Reshaping a minibinder against a DUF3892 protein

The surface this binder covers is a patch of beta strands and neighbouring loops on a DUF3892 domain-containing protein from Limimaricola. The strands display nonpolar side chains, including methionine, phenylalanine and valine, with polar and charged groups around them. The binder has 65 residues and lays two helices against this patch.

Target sequence: MQKTIQIKCIRRANHWKPRGSISHVGGGSLANRWKLELDEVIQKIESRDCMFFVNVGSDPVAVKVAVDREGTKYIKTVADGDFPTHLLNLPECP

Starting binder sequence: SPELEESIAILRGAIRYDRRRLARLEARGEGDSRRARELRREIRRLRRNLRRNERALAEERAAAQ

The predicted pose of the binder on its target:
Amino acid sequence: MQKTIQIKCIRRANHWKPRGSISHVGGGSLANRWKLELDEVIQKIESRDCMFFVNVGSDPVAVKVAVDREGTKYIKTVADGDFPTHLLNLPECP
Amino acid sequence: SPELEESIAILRGAIRYDRRRLARLEARGEGDSRRARELRREIRRLRRNLRRNERALAEERAAAQ
Repeated sequence: MQKTIQIKCIRRANHWKPRGSISHVGGGSLANRWKLELDEVIQKIESRDCMFFVNVGSDPVAVKVAVDREGTKYIKTVADGDFPTHLLNLPECP
Repeated sequence: SPELEESIAILRGAIRYDRRRLARLEARGEGDSRRARELRREIRRLRRNLRRNERALAEERAAAQ
């Protein structure tokens, strides 16, 4: 069984990088918040343990692992092309 | 299991979204593009996950009888 997990917020390490340096993602309810480091999210996606998603309007959109020009892994939606716009538009995690 | 039913609904919705995106690319003559290939791979991945969750739900329901 694969869990589906909604990402509701992000944390950025530094805004000066062109693709946004998402360091963490988070979600859950106010009572049961969670936060994961980017490397943990990538590991869970690549091992097929979890399917992470965001809502674009009312549509769930899957999050995938991508590789930049320097060979560094990051996350995006399929809707984002090479730039993770839907993820970068999420609010900051508290 | 309401969590399992929700996951199945989410996976079905994500597949529908990706299929709509793929259909738009194909209509523009971009069916052989890198993006179209990425969408096909992602749809296959999502379908495998959906089947696992549907099987788990069916087994859960059978055990409750």

Every structure and every verdict on binding here comes from computation, not from experiment.

At the start, the binder's first helix places Ile10 and Leu11 against the target's strands and Tyr17 against target Asp59, Val61 and Ala79. The second helix brings Glu42 to target Val78, Leu46 to target Met51 and Asn49 to target Gln2. Each mutant is built on, and compared with, the best design so far, called the template. All swaps are in the binder, and residues belong to the binder unless labelled as the target's.

R21F+E42V ranks worse than the starting design. In the first helix, Phe21 rests on target Ala79, which the arginine only grazed, while Val42 keeps the glutamate's contact with target Val78. These contacts do not explain the decline, and neither swap is kept.

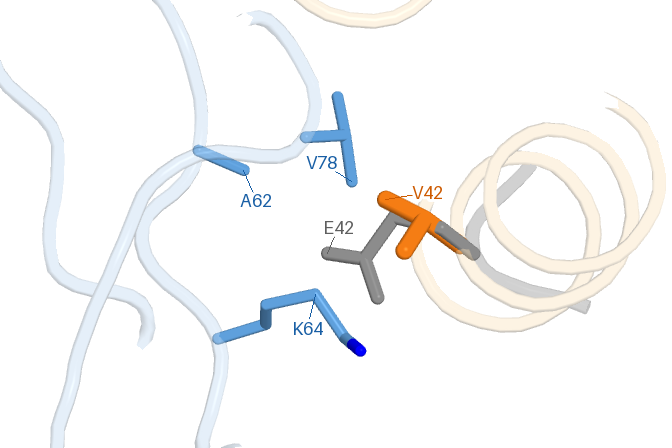
E42V beside target Ala62, Lys64 and Val78, with the old side chain in gray, the new one in orange and target residues in blue. In every panel, a dashed line is a polar contact in that particular model; some don't hold up in repeat predictions, and the text doesn't count them.

Y17V is predicted to diminish binding sharply. The tyrosine spans target Asp59, Val61 and Ala79, and with valine in its place the binder cannot be positioned reliably. A short, branched side chain probably cannot bridge strand and loop as the ring does. Tyr17 stays.

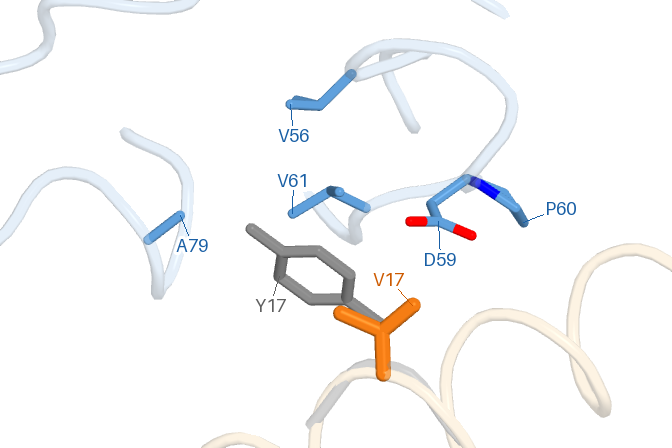
Y17V, laid onto the template's pose, with target Val56, Asp59, Pro60, Val61 and Ala79.

N49F ranks far better and becomes the template. The asparagine touches only target Gln2, to which it hydrogen-bonds. Phenylalanine gives up that bond but lies against target Gln2, Arg48 and Met51. Glutamine and arginine have nonpolar stems beneath their polar tips, so together with methionine they plausibly make a good bed for a ring. Elsewhere, Arg35 gains a hydrogen bond to the backbone of target Ala79, and Glu38 a salt bridge to target Lys76.

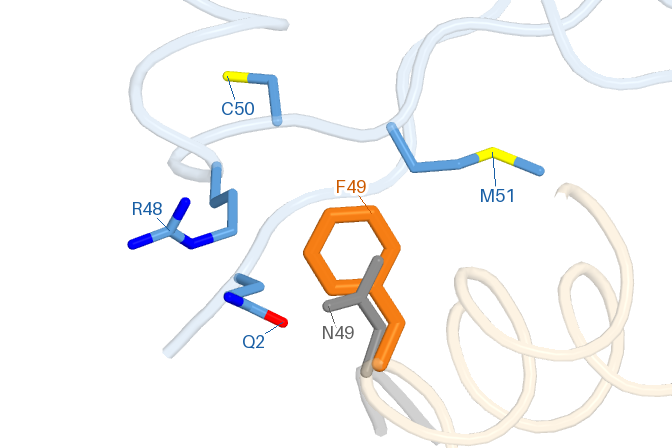
N49F with target Gln2, Arg48, Cys50 and Met51.

L11F+R35H is predicted to diminish binding and is set aside. Phe11 adds target Gln2 to the leucine's contacts with target Thr4 and Met51. In the second helix, Arg35 hydrogen-bonds to the backbone of target Val78, Ala79 and Asp80, whereas histidine keeps only the first of these bonds and touches target Gly81. Ser7, Glu38 and Leu46 also lose contacts. Either crowding by the new ring or a looser hold on the loop could be responsible.

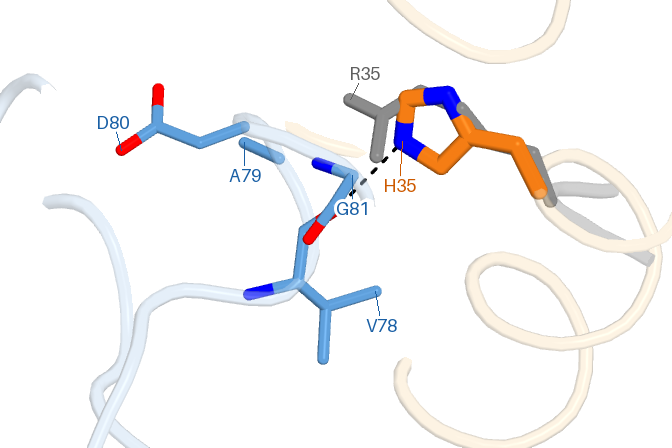
R35H with target Val78, Ala79, Asp80 and Gly81.

With L46S, the design ranks far worse. Leu46 sits on target Met51 and Ala62, in the nonpolar middle of the site, and the serine mutant yields no trustworthy model of the complex. A small hydroxyl-bearing side chain likely leaves this surface poorly covered, so the template keeps its leucine.

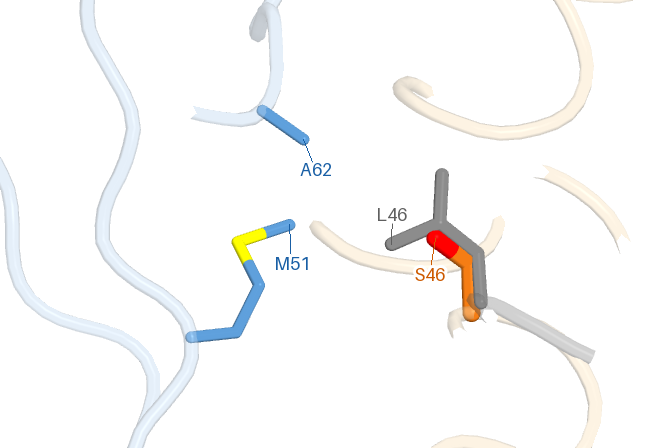
L46S with target Met51 and Ala62.

I10A+A14M+R45I+R52N is predicted to boost binding, and all four swaps carry forward. In the first helix, Ala14 hardly reaches the target, but Met14 spreads over target Met51, Phe53, Pro60, Val61 and Ala62. One turn away, Ala10 keeps target Phe53 while letting go of target Thr4 and Pro60. In the second helix, Ile45 leans on target Arg48, replacing an arginine that made little contact. Asn52 hydrogen-bonds to target Gln2 and removes a positive charge near target Arg48, although Arg41 now approaches that residue. Fuller packing and charge relief are both plausible causes, but no single swap can take the credit.

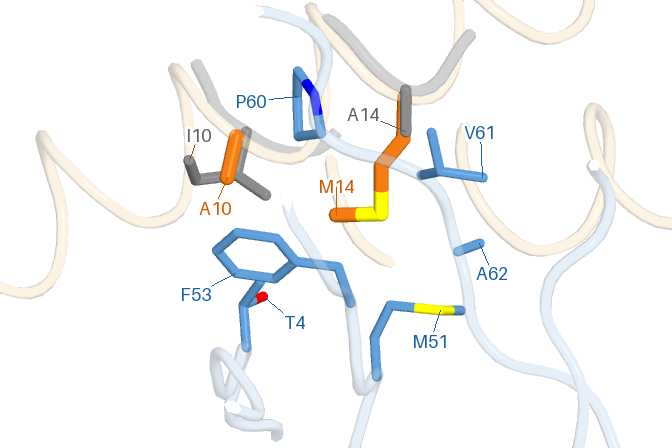
A14M and I10A with target Thr4, Met51, Phe53, Pro60, Val61 and Ala62.

A10M+I45D ranks worse than this new template. Met10 reaches target Pro60 as well as target Phe53, and Asp45 trades the isoleucine's packing on target Arg48 for a salt bridge. Both look attractive, so the contacts do not explain the loss. One general caution is that a salt bridge must repay the cost of stripping water from its charges. The pair is dropped.

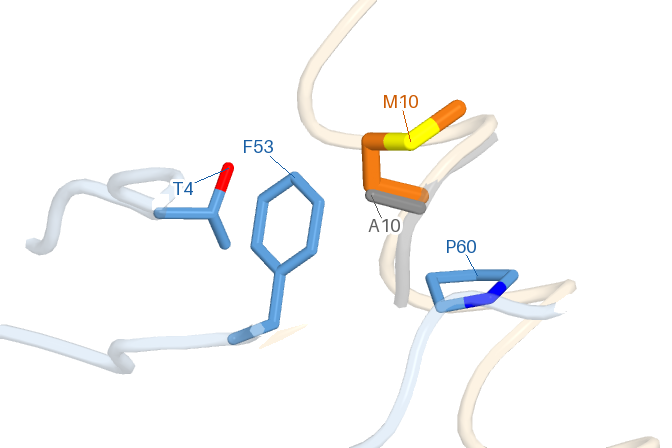
A10M with target Thr4, Phe53 and Pro60.

M14Y+E42M+I45Y+R48L is predicted to diminish binding greatly and is discarded. It replaces Met14 on the strands, Glu42 on target Val78, Ile45 on target Arg48, and the binder's own Arg48, which only skims target Gln2. No dependable bound arrangement emerges. A rigid tyrosine may not fit where flexible methionine does, but any of the swaps could contribute.

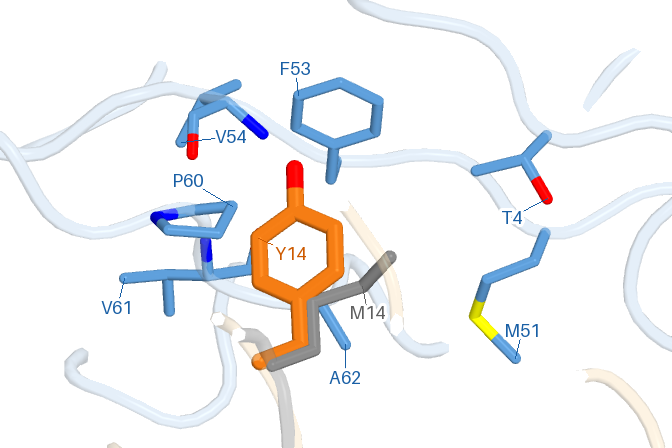
M14Y, laid onto the template's pose, with target Met51, Phe53, Pro60, Val61 and Ala62.

The reversal F49N ranks worse. The ring's packing against target Gln2, Arg48, Cys50 and Met51 shrinks to a hydrogen bond with target Gln2. Glu42 also leaves target Val78, and Asn52 loses its hydrogen bond. Tested alone in both directions, position 49 appears to gain more from a broad nonpolar face than from a small amide. Phe49 remains.

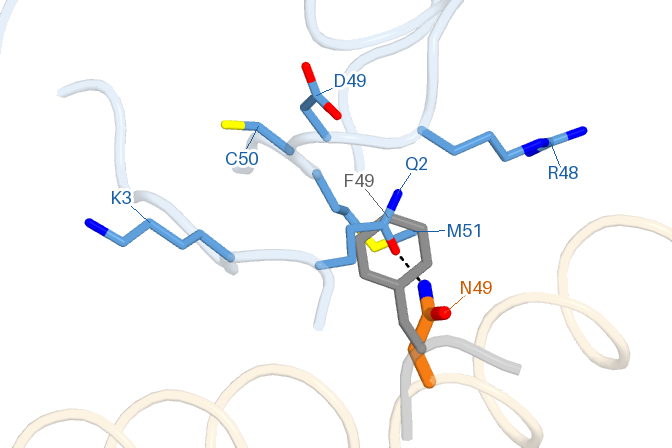
F49N with target Gln2, Arg48, Cys50 and Met51.

E38D leaves predicted binding about the same. From the second helix, Glu38 forms a salt bridge with target Lys64, which aspartate, one carbon shorter, scarcely reaches. The bridge therefore seems to be worth little, as is common for charge pairs exposed to water. The template is unchanged.

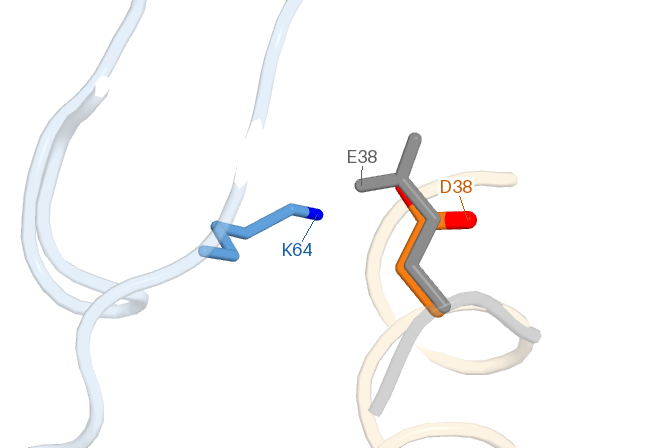
E38D with target Lys64.

N52L is predicted to diminish binding. Asn52 both touches and hydrogen-bonds to target Gln2, while leucine makes only glancing contact. The side chains are similar in size, which suggests that the polar amide is what suits this spot, and it is retained.

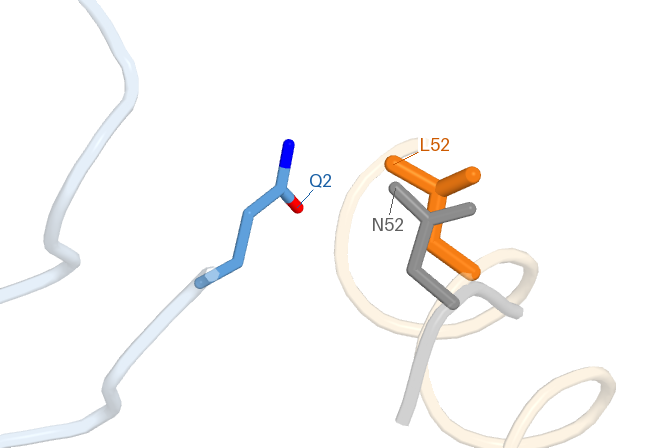
N52L with target Gln2.

R20Y+R35Y+I45F+F49Y ranks far worse and is not adopted. In the first helix, Tyr20 forfeits the arginine's salt bridge to target Asp59 and finds no lasting partner. Tyr35 preserves the hydrogen bond to the backbone of target Val78, and Phe45 covers target Met51 as well as target Arg48. Tyr49 hydrogen-bonds to the backbone of target Lys3 and Met51 but leaves target Arg48, and Tyr17 slips off target Val78. The lost bridge or crowding among the rings may outweigh the new contacts.

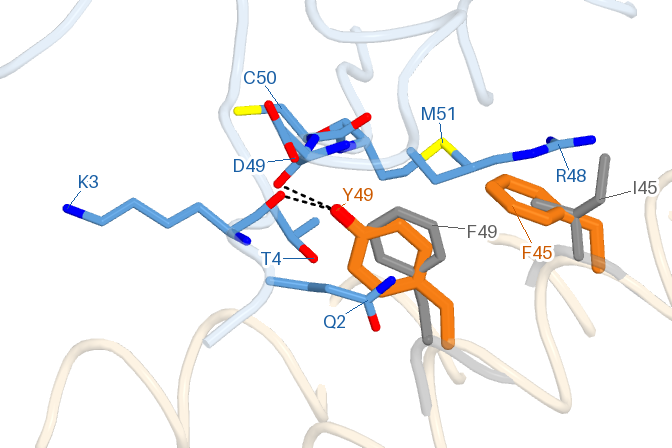
F49Y and I45F with target Gln2, Lys3, Arg48, Cys50 and Met51.

R21L+N53H is predicted to boost binding and takes over as the template. Both original side chains only brush the target. Now Leu21 settles on target Val78, and His53, in the second helix, lies against target Gln2 and hydrogen-bonds to target Thr4. Ser7 loses its own hydrogen bond to that threonine, but it and Leu11 now pack there. The gain may come from a closer fit at both ends of the site, though each swap's share is unknown.

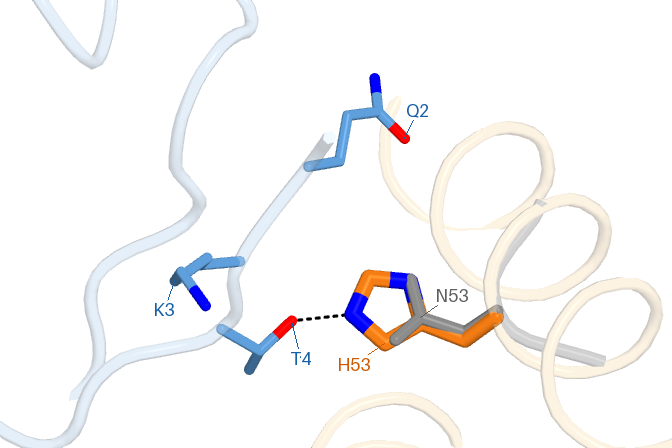
N53H with target Gln2, Lys3 and Thr4.

R35F ranks about level with the template. The arginine's hydrogen bond to the backbone of target Val78 disappears, and the ring hardly meets that residue. This bond appears dispensable here, but with nothing gained, Arg35 stays.

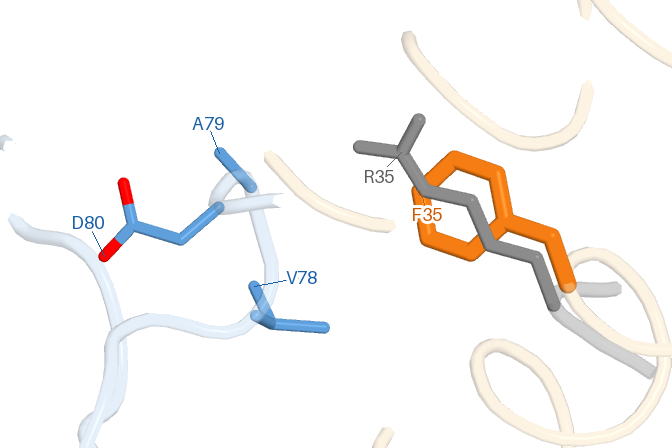
R35F with target Val78, Ala79 and Asp80.

R41Y+F49I is predicted to diminish binding severely. Tyr41 removes a positive charge near target Arg48 but makes no stable contact itself. Ile49 holds only target Gln2, giving up target Arg48, Cys50 and Met51, and the neighbouring Ile45, Asn52 and His53 each lose a contact, although Ser7 and His53 gain hydrogen bonds. Loss of the ring is the likelier cause given F49N, but this pair does not isolate it. Neither swap is kept.

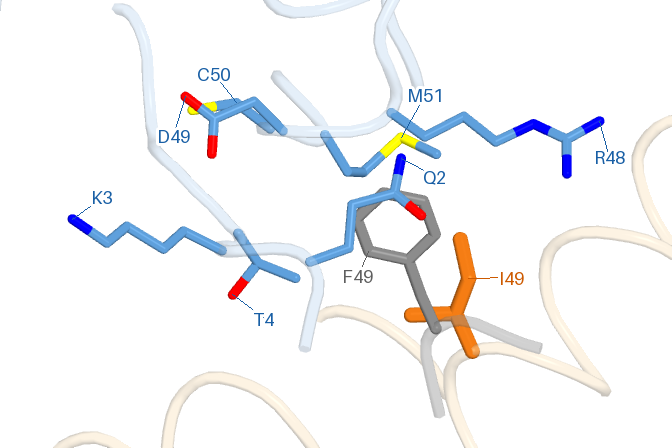
F49I with target Gln2, Arg48, Cys50 and Met51.

E42V, this time alone, makes no appreciable difference to the ranking and is not carried forward. Valine rests on target Val78 just as glutamate does, so the contact apparently needs no charge. This casts suspicion on R21F in the first mutant, though the template has changed since then.

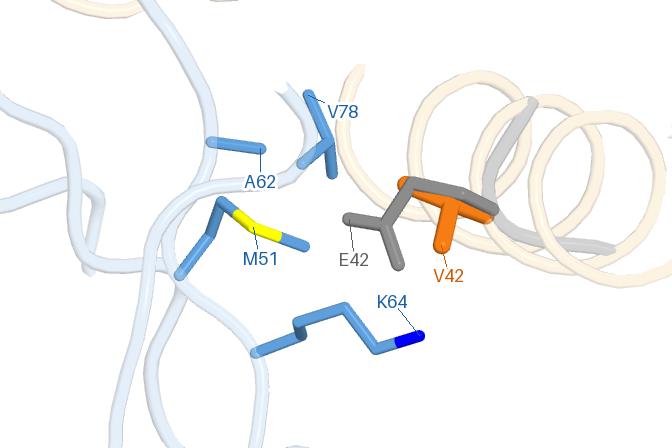
E42V with target Met51, Ala62, Lys64 and Val78.

G13Y+R41K ranks worse and is dropped. In the first helix, Gly13 lies just at the edge of target Pro60, whereas Tyr13 presses on target Asp59 and Pro60 and hydrogen-bonds to the aspartate. Meanwhile, Tyr17 loses its contact with target Asp59 and Arg20 its salt bridge. Lys41 keeps a positive charge near target Arg48. The new ring may be displacing better interactions than it supplies.

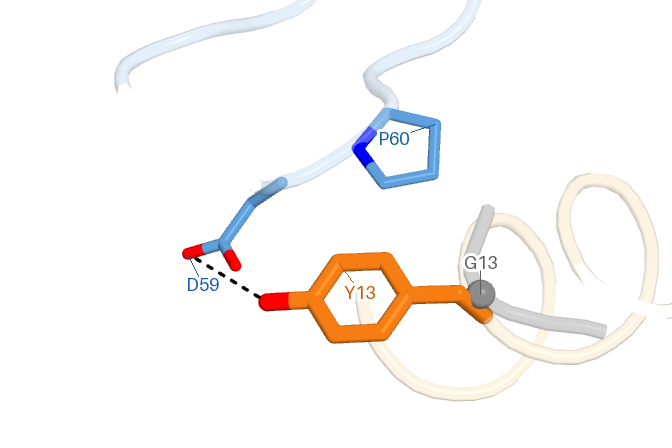
G13Y with target Asp59 and Pro60.

Y17R+R35L+F49L+N52W ranks far worse, leaving the template as it is. The swaps remove the broadly packed rings of Tyr17 and Phe49, along with the side chains that hydrogen-bond to target Val78 and Gln2. The resulting complex is too uncertain to read new contacts from, but the outcome agrees with the single swaps at positions 17, 49 and 52.

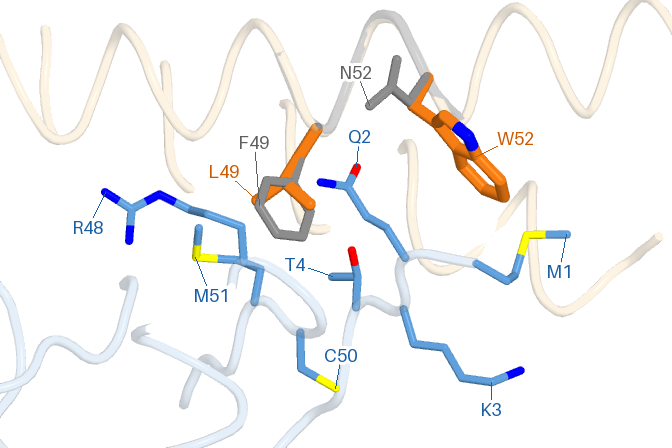
F49L and N52W, laid onto the template's pose, with target Gln2, Thr4, Arg48, Cys50 and Met51.

M14A+L21R+R41E+I45E is predicted to diminish binding and is also left behind. Ala14 surrenders the methionine's wide coverage of the strands, and Arg21 only grazes target Val78, where leucine sat firmly. Glu41 has no consistent partner, while Glu45 keeps the packing on target Arg48 and adds a salt bridge. Better charge matching seems not to make up for the lost nonpolar contact.

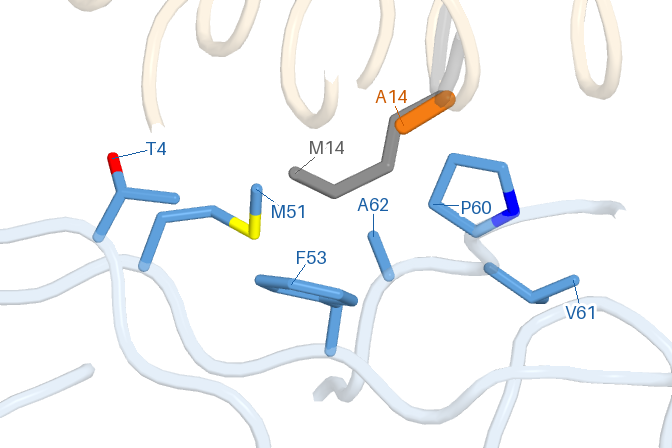
M14A with target Met51, Phe53, Pro60, Val61 and Ala62.

The best design overall carries I10A+A14M+R21L+R45I+N49F+R52N+N53H. It ranks far better than the start, and its interface is modelled with confidence.

Final binder sequence: SPELEESIAALRGMIRYDRRLLARLEARGEGDSRRARELRREIRILRRFLRNHERALAEERAAAQ

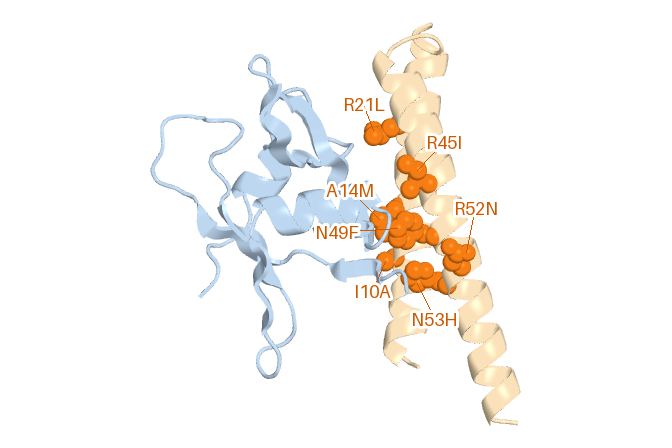
The final complex, with the target in pale blue, the binder in pale orange and side chains that differ from the start as orange spheres.

The predictions favor a binder that covers target Met51 and its surroundings with well-fitted nonpolar side chains. Single swaps give the clearest support to phenylalanine at 49 against target Gln2, Arg48, Cys50 and Met51, leucine at 46 on target Met51, and tyrosine at 17 between target Asp59 and the loop holding target Val78. They also support a hydrogen-bonding asparagine at 52 beside target Gln2. Evidence from combined swaps, which is less direct, favors flexible methionine at 14 with a small alanine at 10, aliphatic side chains at 21 and 45, histidine at 53 by target Thr4, and arginine at 20 paired with target Asp59.

Positions 35, 38 and 42 each tolerate the single swap tried there. The predictions argue against shrinking the side chains at 17, 46 or 49, and every mutant that adds an aromatic ring to the first helix ranks worse, though always in the company of other swaps. Neither mutant with a salt bridge from position 45 to target Arg48 comes out ahead. On this surface, the models favor new contacts that leave the main nonpolar packing intact.